Side-chain replacements in a minibinder against a YhcH/YjgK/YiaL family protein

The target is a YhcH/YjgK/YiaL family protein from Metamycoplasmataceae.

Target sequence: MIYDKLENISRYQNLNKNFDKAIKWLSNLDLNHLPEGVFEIDGKKVYGFHVDVEGYDDLNKQYEVHQVYADLHIVVDEREKFYYLYESELTHKKNDYSQKNDVQLFELPNERNLLAPIKHEFLLFLPKEGHVPKYISSRDKFKKFVLKIQW

Starting binder sequence: NAIVEALFGEFGSMKELLDYLRNPEYAFNLFFFFKENPGSIDLFIARVESEDSPYVPKVVAALRKIKKAIEAN

Predicted complex (target, then binder):
């Protein structure tokens, strides 16, 4: 995973061709006028959303793992906290991997590696990396800005 | 329409479809499906509107947001 200020994202160029497309797209973005809803940057290779999502309370947090896409979370709500866990430490599957949805869900074995980013920071979770997004200690809706990058 | 009926059959209830549509990562699968099959979203909305379920209005509203997103891209 990568956690940094959005202003530093060009430091990670040349890791993946589709991530380079996301970095270029972000270099032209006005952070005060984010696109709304669902949008494409390069078809299914790079796309994103800026929408309301339901938060996790303390009881419904769960790890997500993707196999095809990396998640680039660009923080717009400072209530949001994230967990990270190595693939090898993910146990207690809740389901089998879904190719349709590119996801597998896991129960939390522990709550270590908590991240509490501020606005204009980003978190990049690569395929096979366990992460919990959307943790705001409530099921209220809140705005998220996320790019999906075929890795 | 066979494509529409096949998609409709993937969901066991209108509640299941609504829960799917409320997750933006999952809803993207439907965005790309409908974009790749022009006209199919209108047929799918009509198929949903034929259901006798209290969830139908919210499902249709979510599908219309997807339709609007397809038209904007």
């Amino acid at each position: 995973m990568i956690y940094d200020k959005l202003e530093n994202i060009s430091r990670y160029q040349n890791l993946n061709k589709n991530f380079d497309k996301a970095i270029k797209w972000l270099s032209n973005l006005d952070l005060n006028h984010l696109p709304e809803g669902v949008f494409e940057i390069d078809g299914k290779k790079v796309y994103g959303f800026h929408v309301d999502v339901e938060g996790y309370d303390d009881l419904n947090k769960q790890y997500e793992v993707h196999q095809v896409y990396a998640d680039l979370h660009i923080v717009v709500d400072e209530r949001e906290k994230f967990y990270y866990l190595y693939e090898s430490e993910l146990t207690h599957k809740k389901n089998d991997y879904s190719q349709k949805n590119d996801v597998q869900l896991f129960e939390l074995p522990n709550e270590r590696n908590l991240l509490a980013p501020i606005k204009h920071e980003f978190l990049l979770f690569l395929p096979k990396e366990g992460h919990v997004p959307k943790y705001i200690s409530s099921r209220d809706k809140f705005k998220k800005f996320v790019l999906k990058i075929q890795w | 329409n066979a494509i529409v009926e096949a998609l409709f059959g993937e969901f066991g209830s209108m509640k299941e479809l609504l829960d799917y549509l409320r997750n933006p990562e999952y809803a993207f699968n439907l965005f790309f499906f409908f974009k790749e099959n022009p006209g199919s979203i209108d047929l799918f909305i009509a198929r949903v509107e034929s259901e006798d379920s209290p969830y139908v209005p919210k499902v249709v509203a979510a599908l219309r947001k997807i339709k609007k997103a397809i038209e904007a891209n």

All structures and changes in binding described here are computed predictions, not measurements.

Round 1. Will the target be bound less tightly after the replacements p.Pro24Leu/p.Phe31Arg in the starting binder?

Result: Yes, binding is predicted to be less tight. In helix 3 of the binder, Pro24 rests against the target's strand residues Phe49, Val51 and Val53, and Phe31 lies against target Glu40. The variant cannot be placed reliably on the target, so its contacts are unknown and neither replacement can be singled out. The starting design remains the baseline.

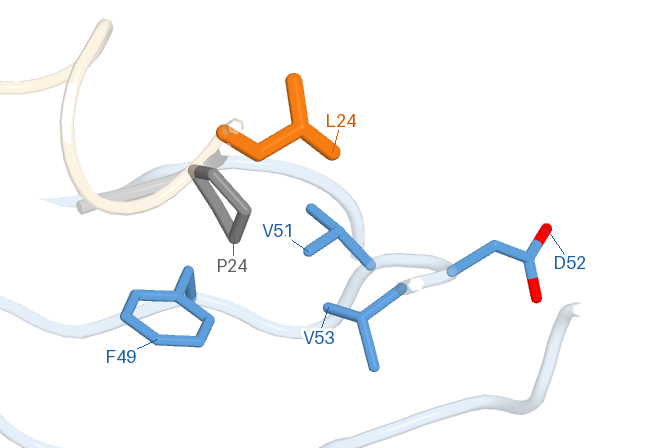
The p.Pro24Leu site, with the old side chain gray, the new one orange, and target Phe49, Val51, Asp52 and Val53 blue. Dashes in these pictures mark polar contacts in a single prediction; a bond that most other predictions lack is treated as absent in the text.

Round 2. Is p.Glu10Met/p.Phe31Tyr expected to increase the affinity of the binder for the target?

Result: Yes, an increase is expected. In binder helix 1, Met10 lies against target Lys100, with which Glu10 formed a salt bridge. Tyr31 keeps the ring's contact with target Glu40 and adds a hydrogen bond to it. A hydroxyl suits a neighbouring carboxylate, and methionine suits the hydrocarbon stem of a lysine, so either could contribute. Both enter the baseline.

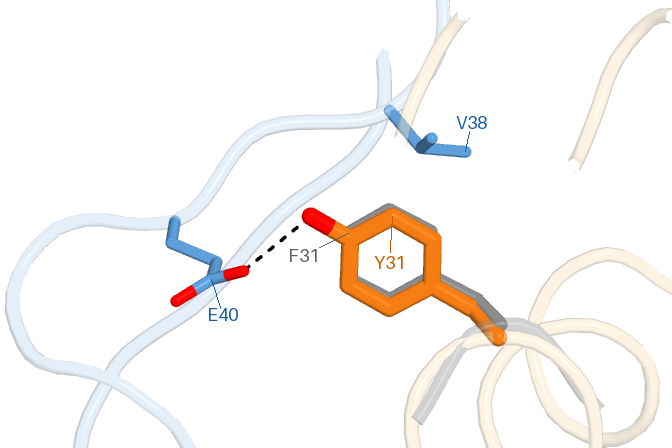
The p.Phe31Tyr site with target Val38 and Glu40.

Round 3. If p.Glu25Asn/p.Tyr26Ser were adopted, would it be worth keeping for binding purposes?

Result: No, predicted binding declines. Binder Glu25 touches target Phe49 and forms a salt bridge with Lys148, although it lies near the target's acidic Glu64 and Asp71. Neutral Asn25 only grazes its neighbours. Ser26 hydrogen-bonds to target Asn101 but gives up the tyrosine's packing against Asn101 and Val103, and binder Tyr20 and Asn29 lose their hydrogen bonds to Asn101. These losses probably outweigh any relief from charge repulsion, and the baseline stands.

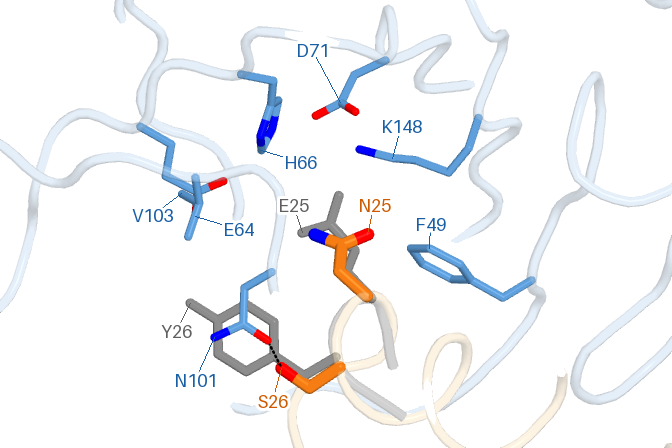
The p.Glu25Asn/p.Tyr26Ser sites with target Phe49, Glu64, His66, Asp71, Asn101, Val103 and Lys148.

Round 4. What's the likely effect of p.Phe28Ala/p.Phe32Tyr?

Result: A loss in binding is predicted. Binder Phe28 touches target Val38, Tyr47, Gly48 and Phe49, whereas Ala28 reaches only Tyr47. Tyr32 keeps the contacts of Phe32 with target Glu40, Gly43, Lys44 and Tyr47, and adds a hydrogen bond to the Gly43 backbone. This pair alone cannot show which replacement is responsible, and it is set aside.

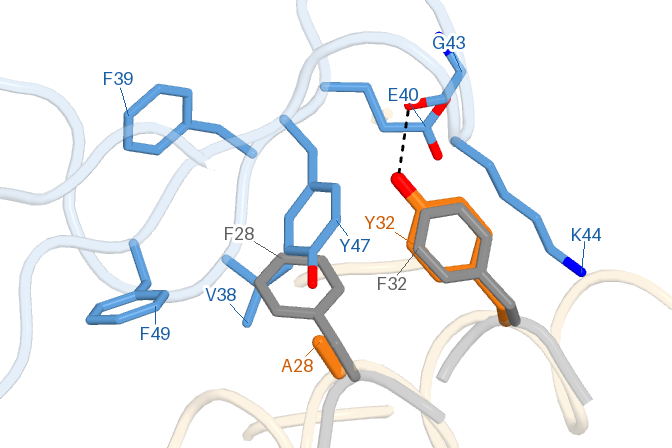
The p.Phe28Ala/p.Phe32Tyr sites with target Val38, Phe39, Glu40, Gly43, Lys44, Tyr47 and Phe49.

Round 5. Does p.Pro24Phe/p.Phe32Ser weaken or strengthen binding to the target?

Result: It weakens predicted binding. A bulky ring replaces the compact proline facing target Phe49, Val51 and Val53, while serine removes the ring that lies against target Tyr47 and its neighbours. Crowding at one site and lost packing at the other are both plausible, but there is no dependable model of this complex to check. The baseline is unchanged.

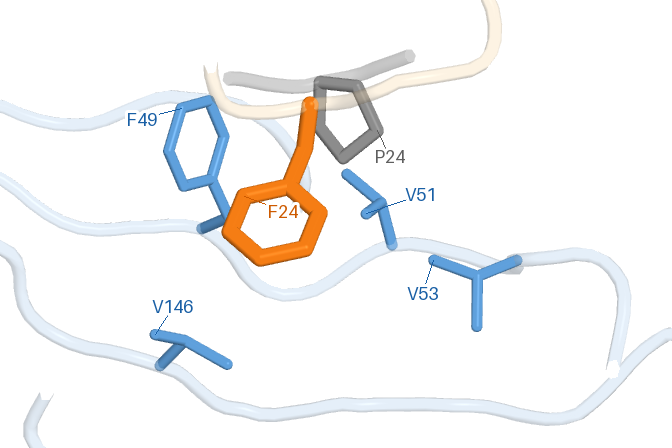
The p.Pro24Phe site with target Phe49, Val51, Val53 and Val146.

Round 6. Does p.Glu25Lys/p.Phe28Tyr undermine what the baseline already does well against the target?

Result: Yes, predicted binding falls sharply. Lysine puts a positive charge where binder Glu25 pairs with target Lys148, and tyrosine adds a hydroxyl to a ring already lying against the target's strands. Repulsion or crowding could follow, though the variant's position on the target is too uncertain to tell. Neither replacement is kept.

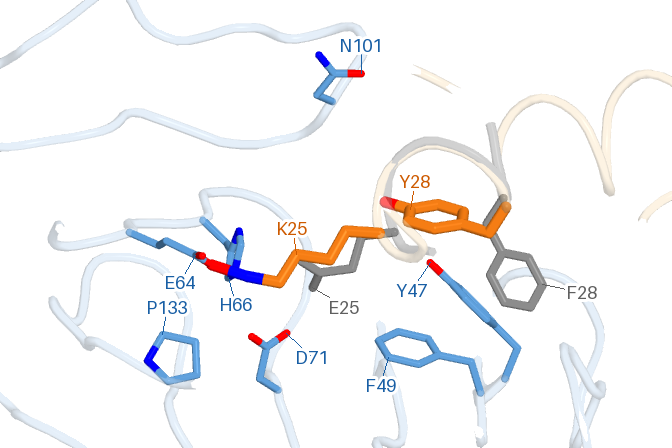
The p.Glu25Lys/p.Phe28Tyr sites with target Tyr47, Phe49, Glu64, His66, Asp71, Asn101 and Pro133.

Round 7. Will the target be bound less tightly after p.Pro24Asp/p.Phe28Val?

Result: No, it is predicted to be bound about equally tightly. Asp24 touches target Phe49, Val51 and Val53, as the proline does. Val28 retains target Val38 and Tyr47 but loses Gly48 and Phe49, and binder Asn73 gains a hydrogen bond to the Val38 backbone. The large ring at position 28 may be dispensable, although opposing effects could be cancelling. The baseline stays as it is.

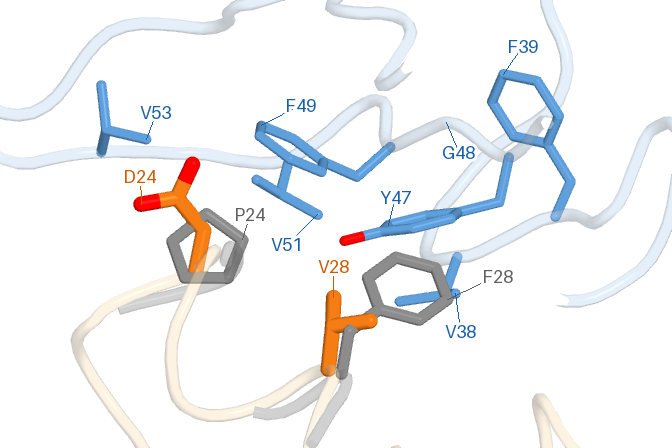
The p.Pro24Asp/p.Phe28Val sites with target Val38, Phe39, Tyr47, Gly48, Phe49, Val51 and Val53.

Round 8. Is p.Pro24Val/p.Phe32Glu expected to increase the binder's affinity?

Result: No; a decrease is expected. Valine preserves the nonpolar character of position 24, but glutamate replaces the Phe32 ring with a negative charge near target Glu40. That looks like the poorer match, though two simultaneous changes and an unresolved binding arrangement leave this an inference. The pair is dropped.

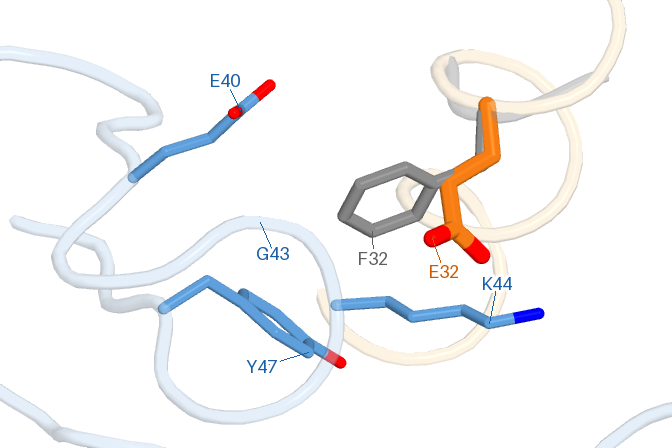
The p.Phe32Glu site with target Glu40, Gly43, Lys44 and Tyr47.

Round 9. If p.Phe28Ala alone were adopted, would it be worth keeping for binding purposes?

Result: Yes, predicted binding improves, and Ala28 joins the baseline. It touches only target Tyr47, giving up Val38, Gly48 and Phe49, so the contacts do not explain the gain. Perhaps a small side chain lets helix 3 sit more comfortably. The round 4 variant differs from this one only by Tyr32, which points to that tyrosine as the source of the earlier loss despite its extra hydrogen bond.

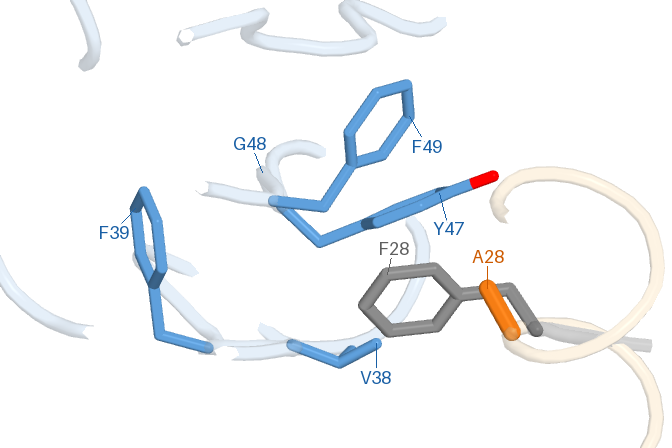
The p.Phe28Ala site with target Val38, Phe39, Tyr47, Gly48 and Phe49.

Round 10. What's the likely effect of p.Glu36Trp?

Result: The prediction is a loss in binding. Glu36, in binder helix 3, forms a salt bridge with Lys44 in a target loop, while tryptophan merely brushes that lysine. The added bulk apparently cannot make up for the lost charge pairing, so Glu36 stays.

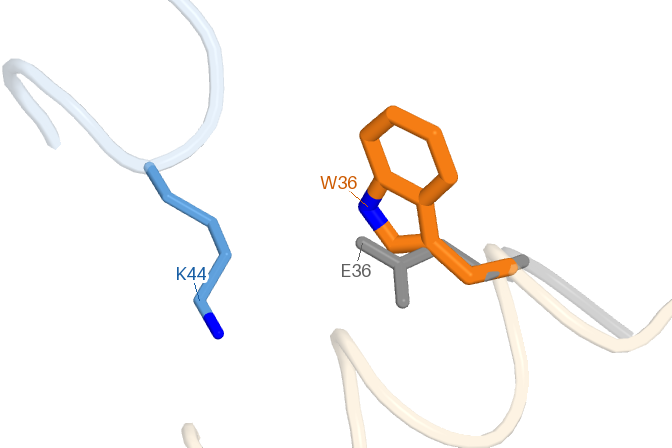
The p.Glu36Trp site with target Lys44.

Round 11. Does p.Phe32Thr/p.Glu36Arg weaken or strengthen binding?

Result: It greatly weakens computed binding, and no trustworthy bound arrangement emerges. Threonine is probably too small to cover the target surface under Phe32, and arginine would face target Lys44 with a like charge in place of a salt bridge. Either could matter, and neither is carried forward.

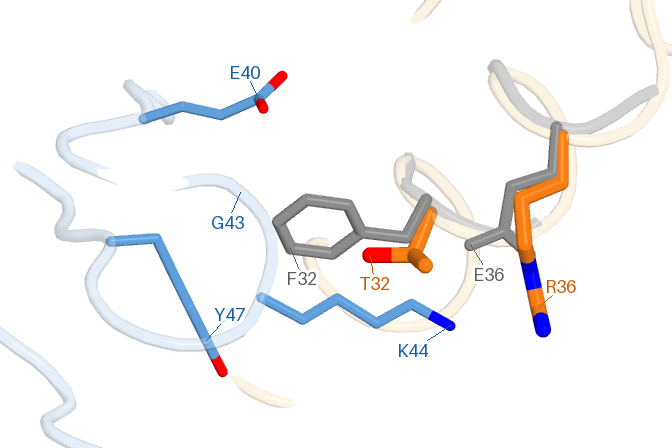
The p.Phe32Thr/p.Glu36Arg variant laid onto the earlier design's pose, with target Glu40, Gly43, Lys44 and Tyr47.

Round 12. Does p.Phe32Arg undermine what the baseline already does well?

Result: Yes, it is predicted to undermine binding severely. Arginine might seem a partner for target Glu40, but it would also lie near Lys44, and it lacks the nonpolar ring that meets Gly43 and Tyr47. Its contacts cannot be assigned with confidence, yet as a lone replacement it ties the loss to position 32. Phe32 is retained.

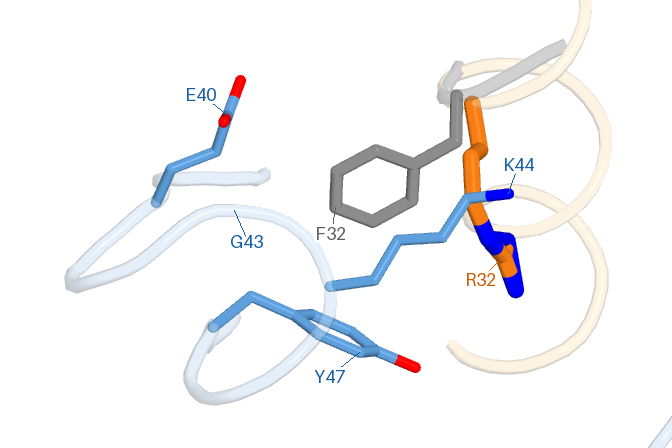
The p.Phe32Arg variant laid onto the earlier design's pose, with target Glu40, Gly43, Lys44 and Tyr47.

Round 13. Will the target be bound less tightly after p.Glu25Asp/p.Ala69Ser?

Result: No, tighter binding is predicted. The shorter Asp25 keeps the salt bridge to target Lys148 and remains near Glu64 and Asp71, while losing the glutamate's packing against Phe49 and Lys148. In binder helix 5, Ala69 hardly reaches target Val38, whereas Ser69 sits against it and hydrogen-bonds to its backbone. Binder Asn73 gains a hydrogen bond to that backbone too. These bonds to a target strand may explain the gain, but the two replacements are not tested separately. Both enter the baseline.

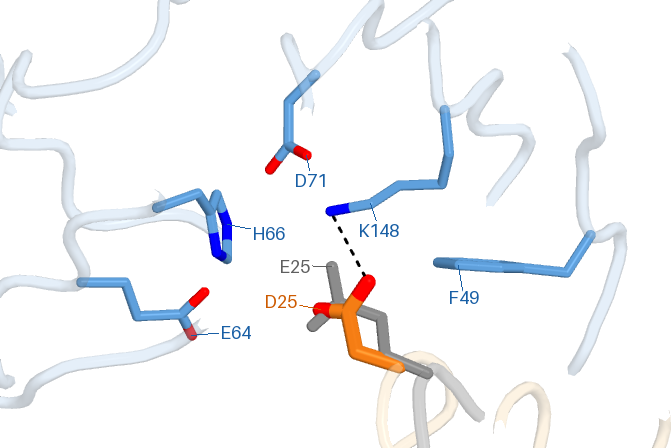
The p.Glu25Asp site with target Phe49, Glu64, His66, Asp71 and Lys148.

Round 14. Is p.Phe32Val expected to increase affinity for the target?

Result: No; a large decrease is expected, and the binder's placement becomes uncertain. Valine is nonpolar, so hydrophobicity alone seems insufficient here. Its short, branched side chain probably cannot span target Glu40, Gly43, Lys44 and Tyr47 as the ring does, and it is also less suited to a helix. The baseline keeps Phe32.

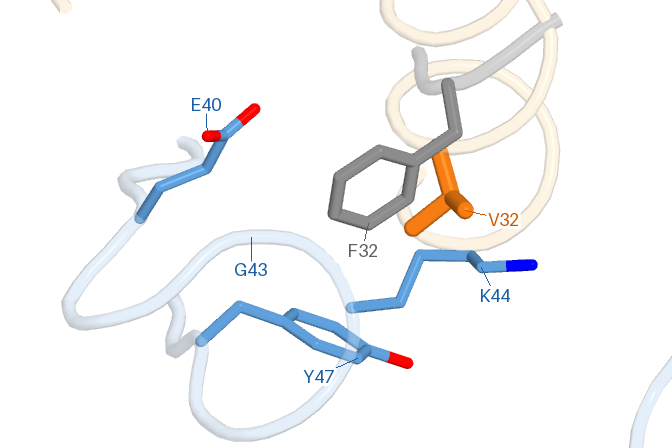
The p.Phe32Val site with target Glu40, Gly43, Lys44 and Tyr47.

Round 15. Would p.Phe32Arg/p.Asn73Gln be worth keeping for binding purposes?

Result: No, modelled binding declines steeply. Glutamine lengthens the binder's last residue, which hydrogen-bonds to the backbone of target Val38, but the complex is too poorly defined to show whether that bond survives. Arg32 causes a large predicted loss by itself in round 12, so little can be learned about Gln73. Both are discarded.

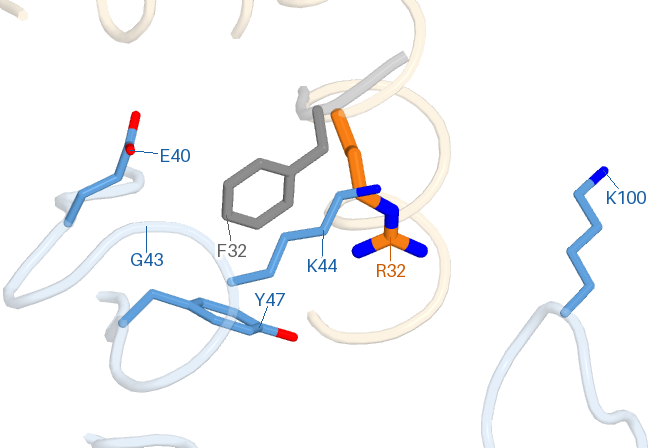
The p.Phe32Arg site, with the variant laid onto the earlier design's pose, beside target Glu40, Gly43, Lys44, Tyr47 and Lys100.

Round 16. What's the likely effect of p.Phe32Gln?

Result: A large loss in binding is predicted. Glutamine is uncharged and suits a helix, which suggests that neither charge nor helix stability fully explains the sensitivity of this position. Losing the ring against target Tyr47 and its neighbours is the simpler inference, though no reliable structure confirms it. The baseline holds.

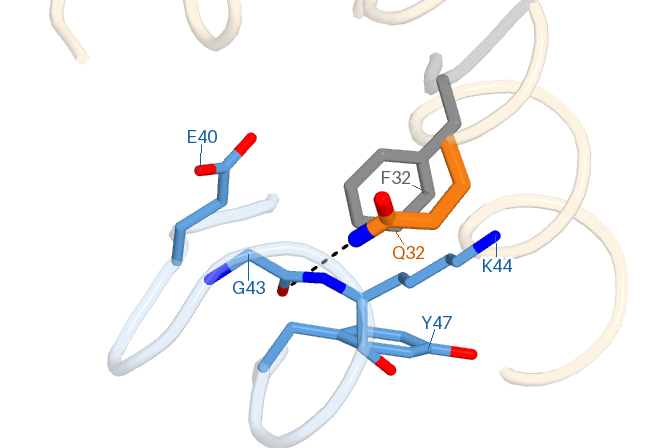
The p.Phe32Gln site with target Glu40, Gly43, Lys44 and Tyr47.

Round 17. Does p.Met10Ser/p.Asn29Ser weaken or strengthen binding to the target?

Result: Neither; predicted binding is about steady. Ser10 loses the methionine's contact with target Lys100 and finds no lasting partner. In helix 3, Ser29 keeps the asparagine's hydrogen bond to the Lys100 backbone but loses the one to target Asn101. The lost contacts with this loop appear to contribute little. The baseline retains Met10 and Asn29.

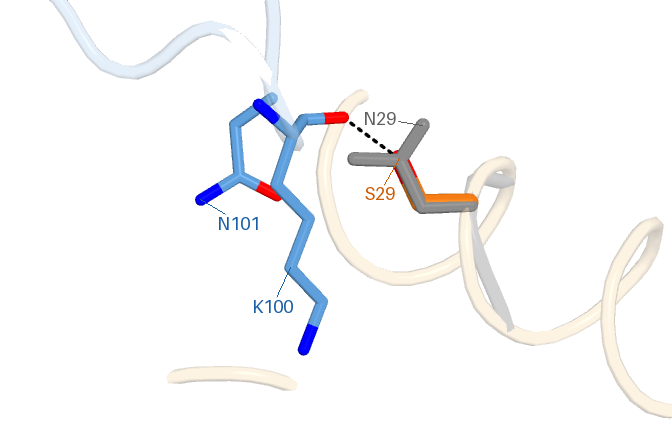
The p.Asn29Ser site with target Lys100 and Asn101.

Round 18. Does p.Tyr26Leu/p.Ser69Ala undermine what the baseline already does well?

Result: Yes, it lowers predicted binding. Leu26 still meets target Asn101 but, unlike tyrosine, does not reach Val103. Ala69 gives up the hydrogen bond to the backbone of target Val38 and makes only glancing contact there. Either loss could account for the decline, and the pair is not adopted.

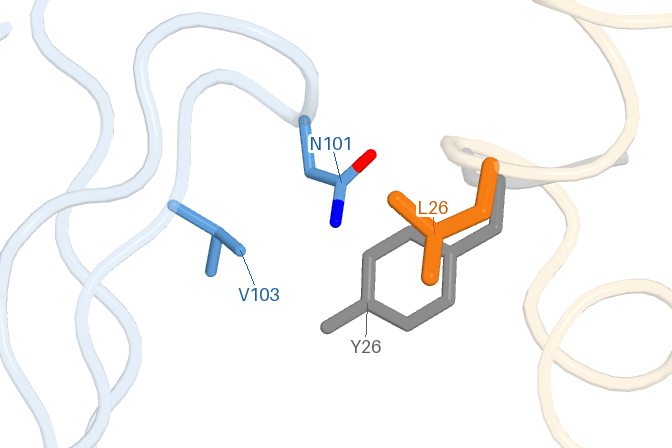
The p.Tyr26Leu site with target Asn101 and Val103.

Round 19. Will the target be bound less tightly after p.Met10Tyr/p.Phe32Val?

Result: Yes, binding is predicted to be far less tight. Tyrosine replaces the methionine beside target Lys100, and valine again removes the ring beside target Tyr47, leaving no convincing model of the complex. Val32 alone is enough for a large predicted loss in round 14, so the effect of Tyr10 remains unknown. Neither is kept.

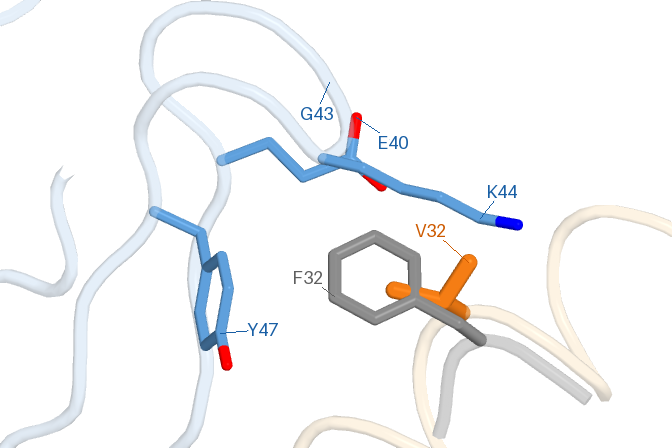
The p.Phe32Val site with target Glu40, Gly43, Lys44 and Tyr47.

The best design overall is the baseline from round 13, which carries p.Glu10Met/p.Glu25Asp/p.Phe28Ala/p.Phe31Tyr/p.Ala69Ser. It ranks far above the starting design in predicted binding, and its interface is modelled with confidence.

Final binder sequence: NAIVEALFGMFGSMKELLDYLRNPDYAANLYFFFKENPGSIDLFIARVESEDSPYVPKVVAALRKIKKSIEAN

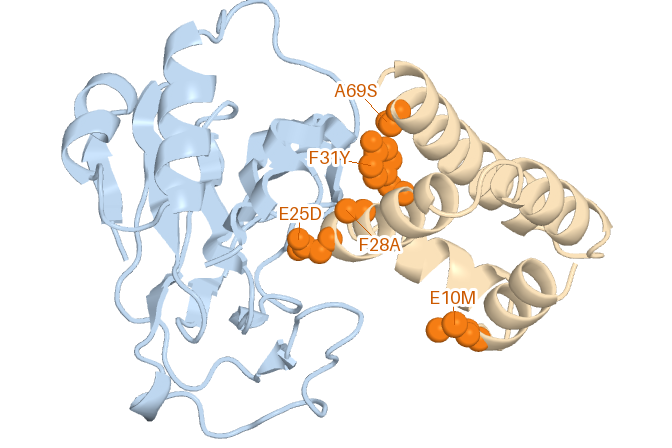
The whole final complex, with the target pale blue, the binder pale orange and the side chains that differ from the start as orange spheres.

The predictions favor an interface carried mainly by binder helix 3. Their clearest preference is phenylalanine at position 32, against target Glu40, Gly43, Lys44 and Tyr47: every variant that replaces it fares worse, even with tyrosine. One turn away, at position 28, they favor alanine over phenylalanine despite its smaller contact area. They also favor acidic side chains facing the target's lysines, with Glu36 opposite Lys44 and, on the evidence of paired replacements, Asp25 opposite Lys148.

Paired replacements likewise support binder Tyr26 against target Asn101 and Val103, Tyr31 hydrogen-bonded to target Glu40, and Ser69 joining Asn73 at the backbone of target Val38. Proline remains the choice at binder position 24, over target Phe49, Val51 and Val53, although aspartate is tolerated in one pairing. Positions 10 and 29 appear more forgiving. The predictions argue against changing Phe32, restoring the ring at 28, shrinking Tyr26, or removing or reversing the negative charges at 25 and 36.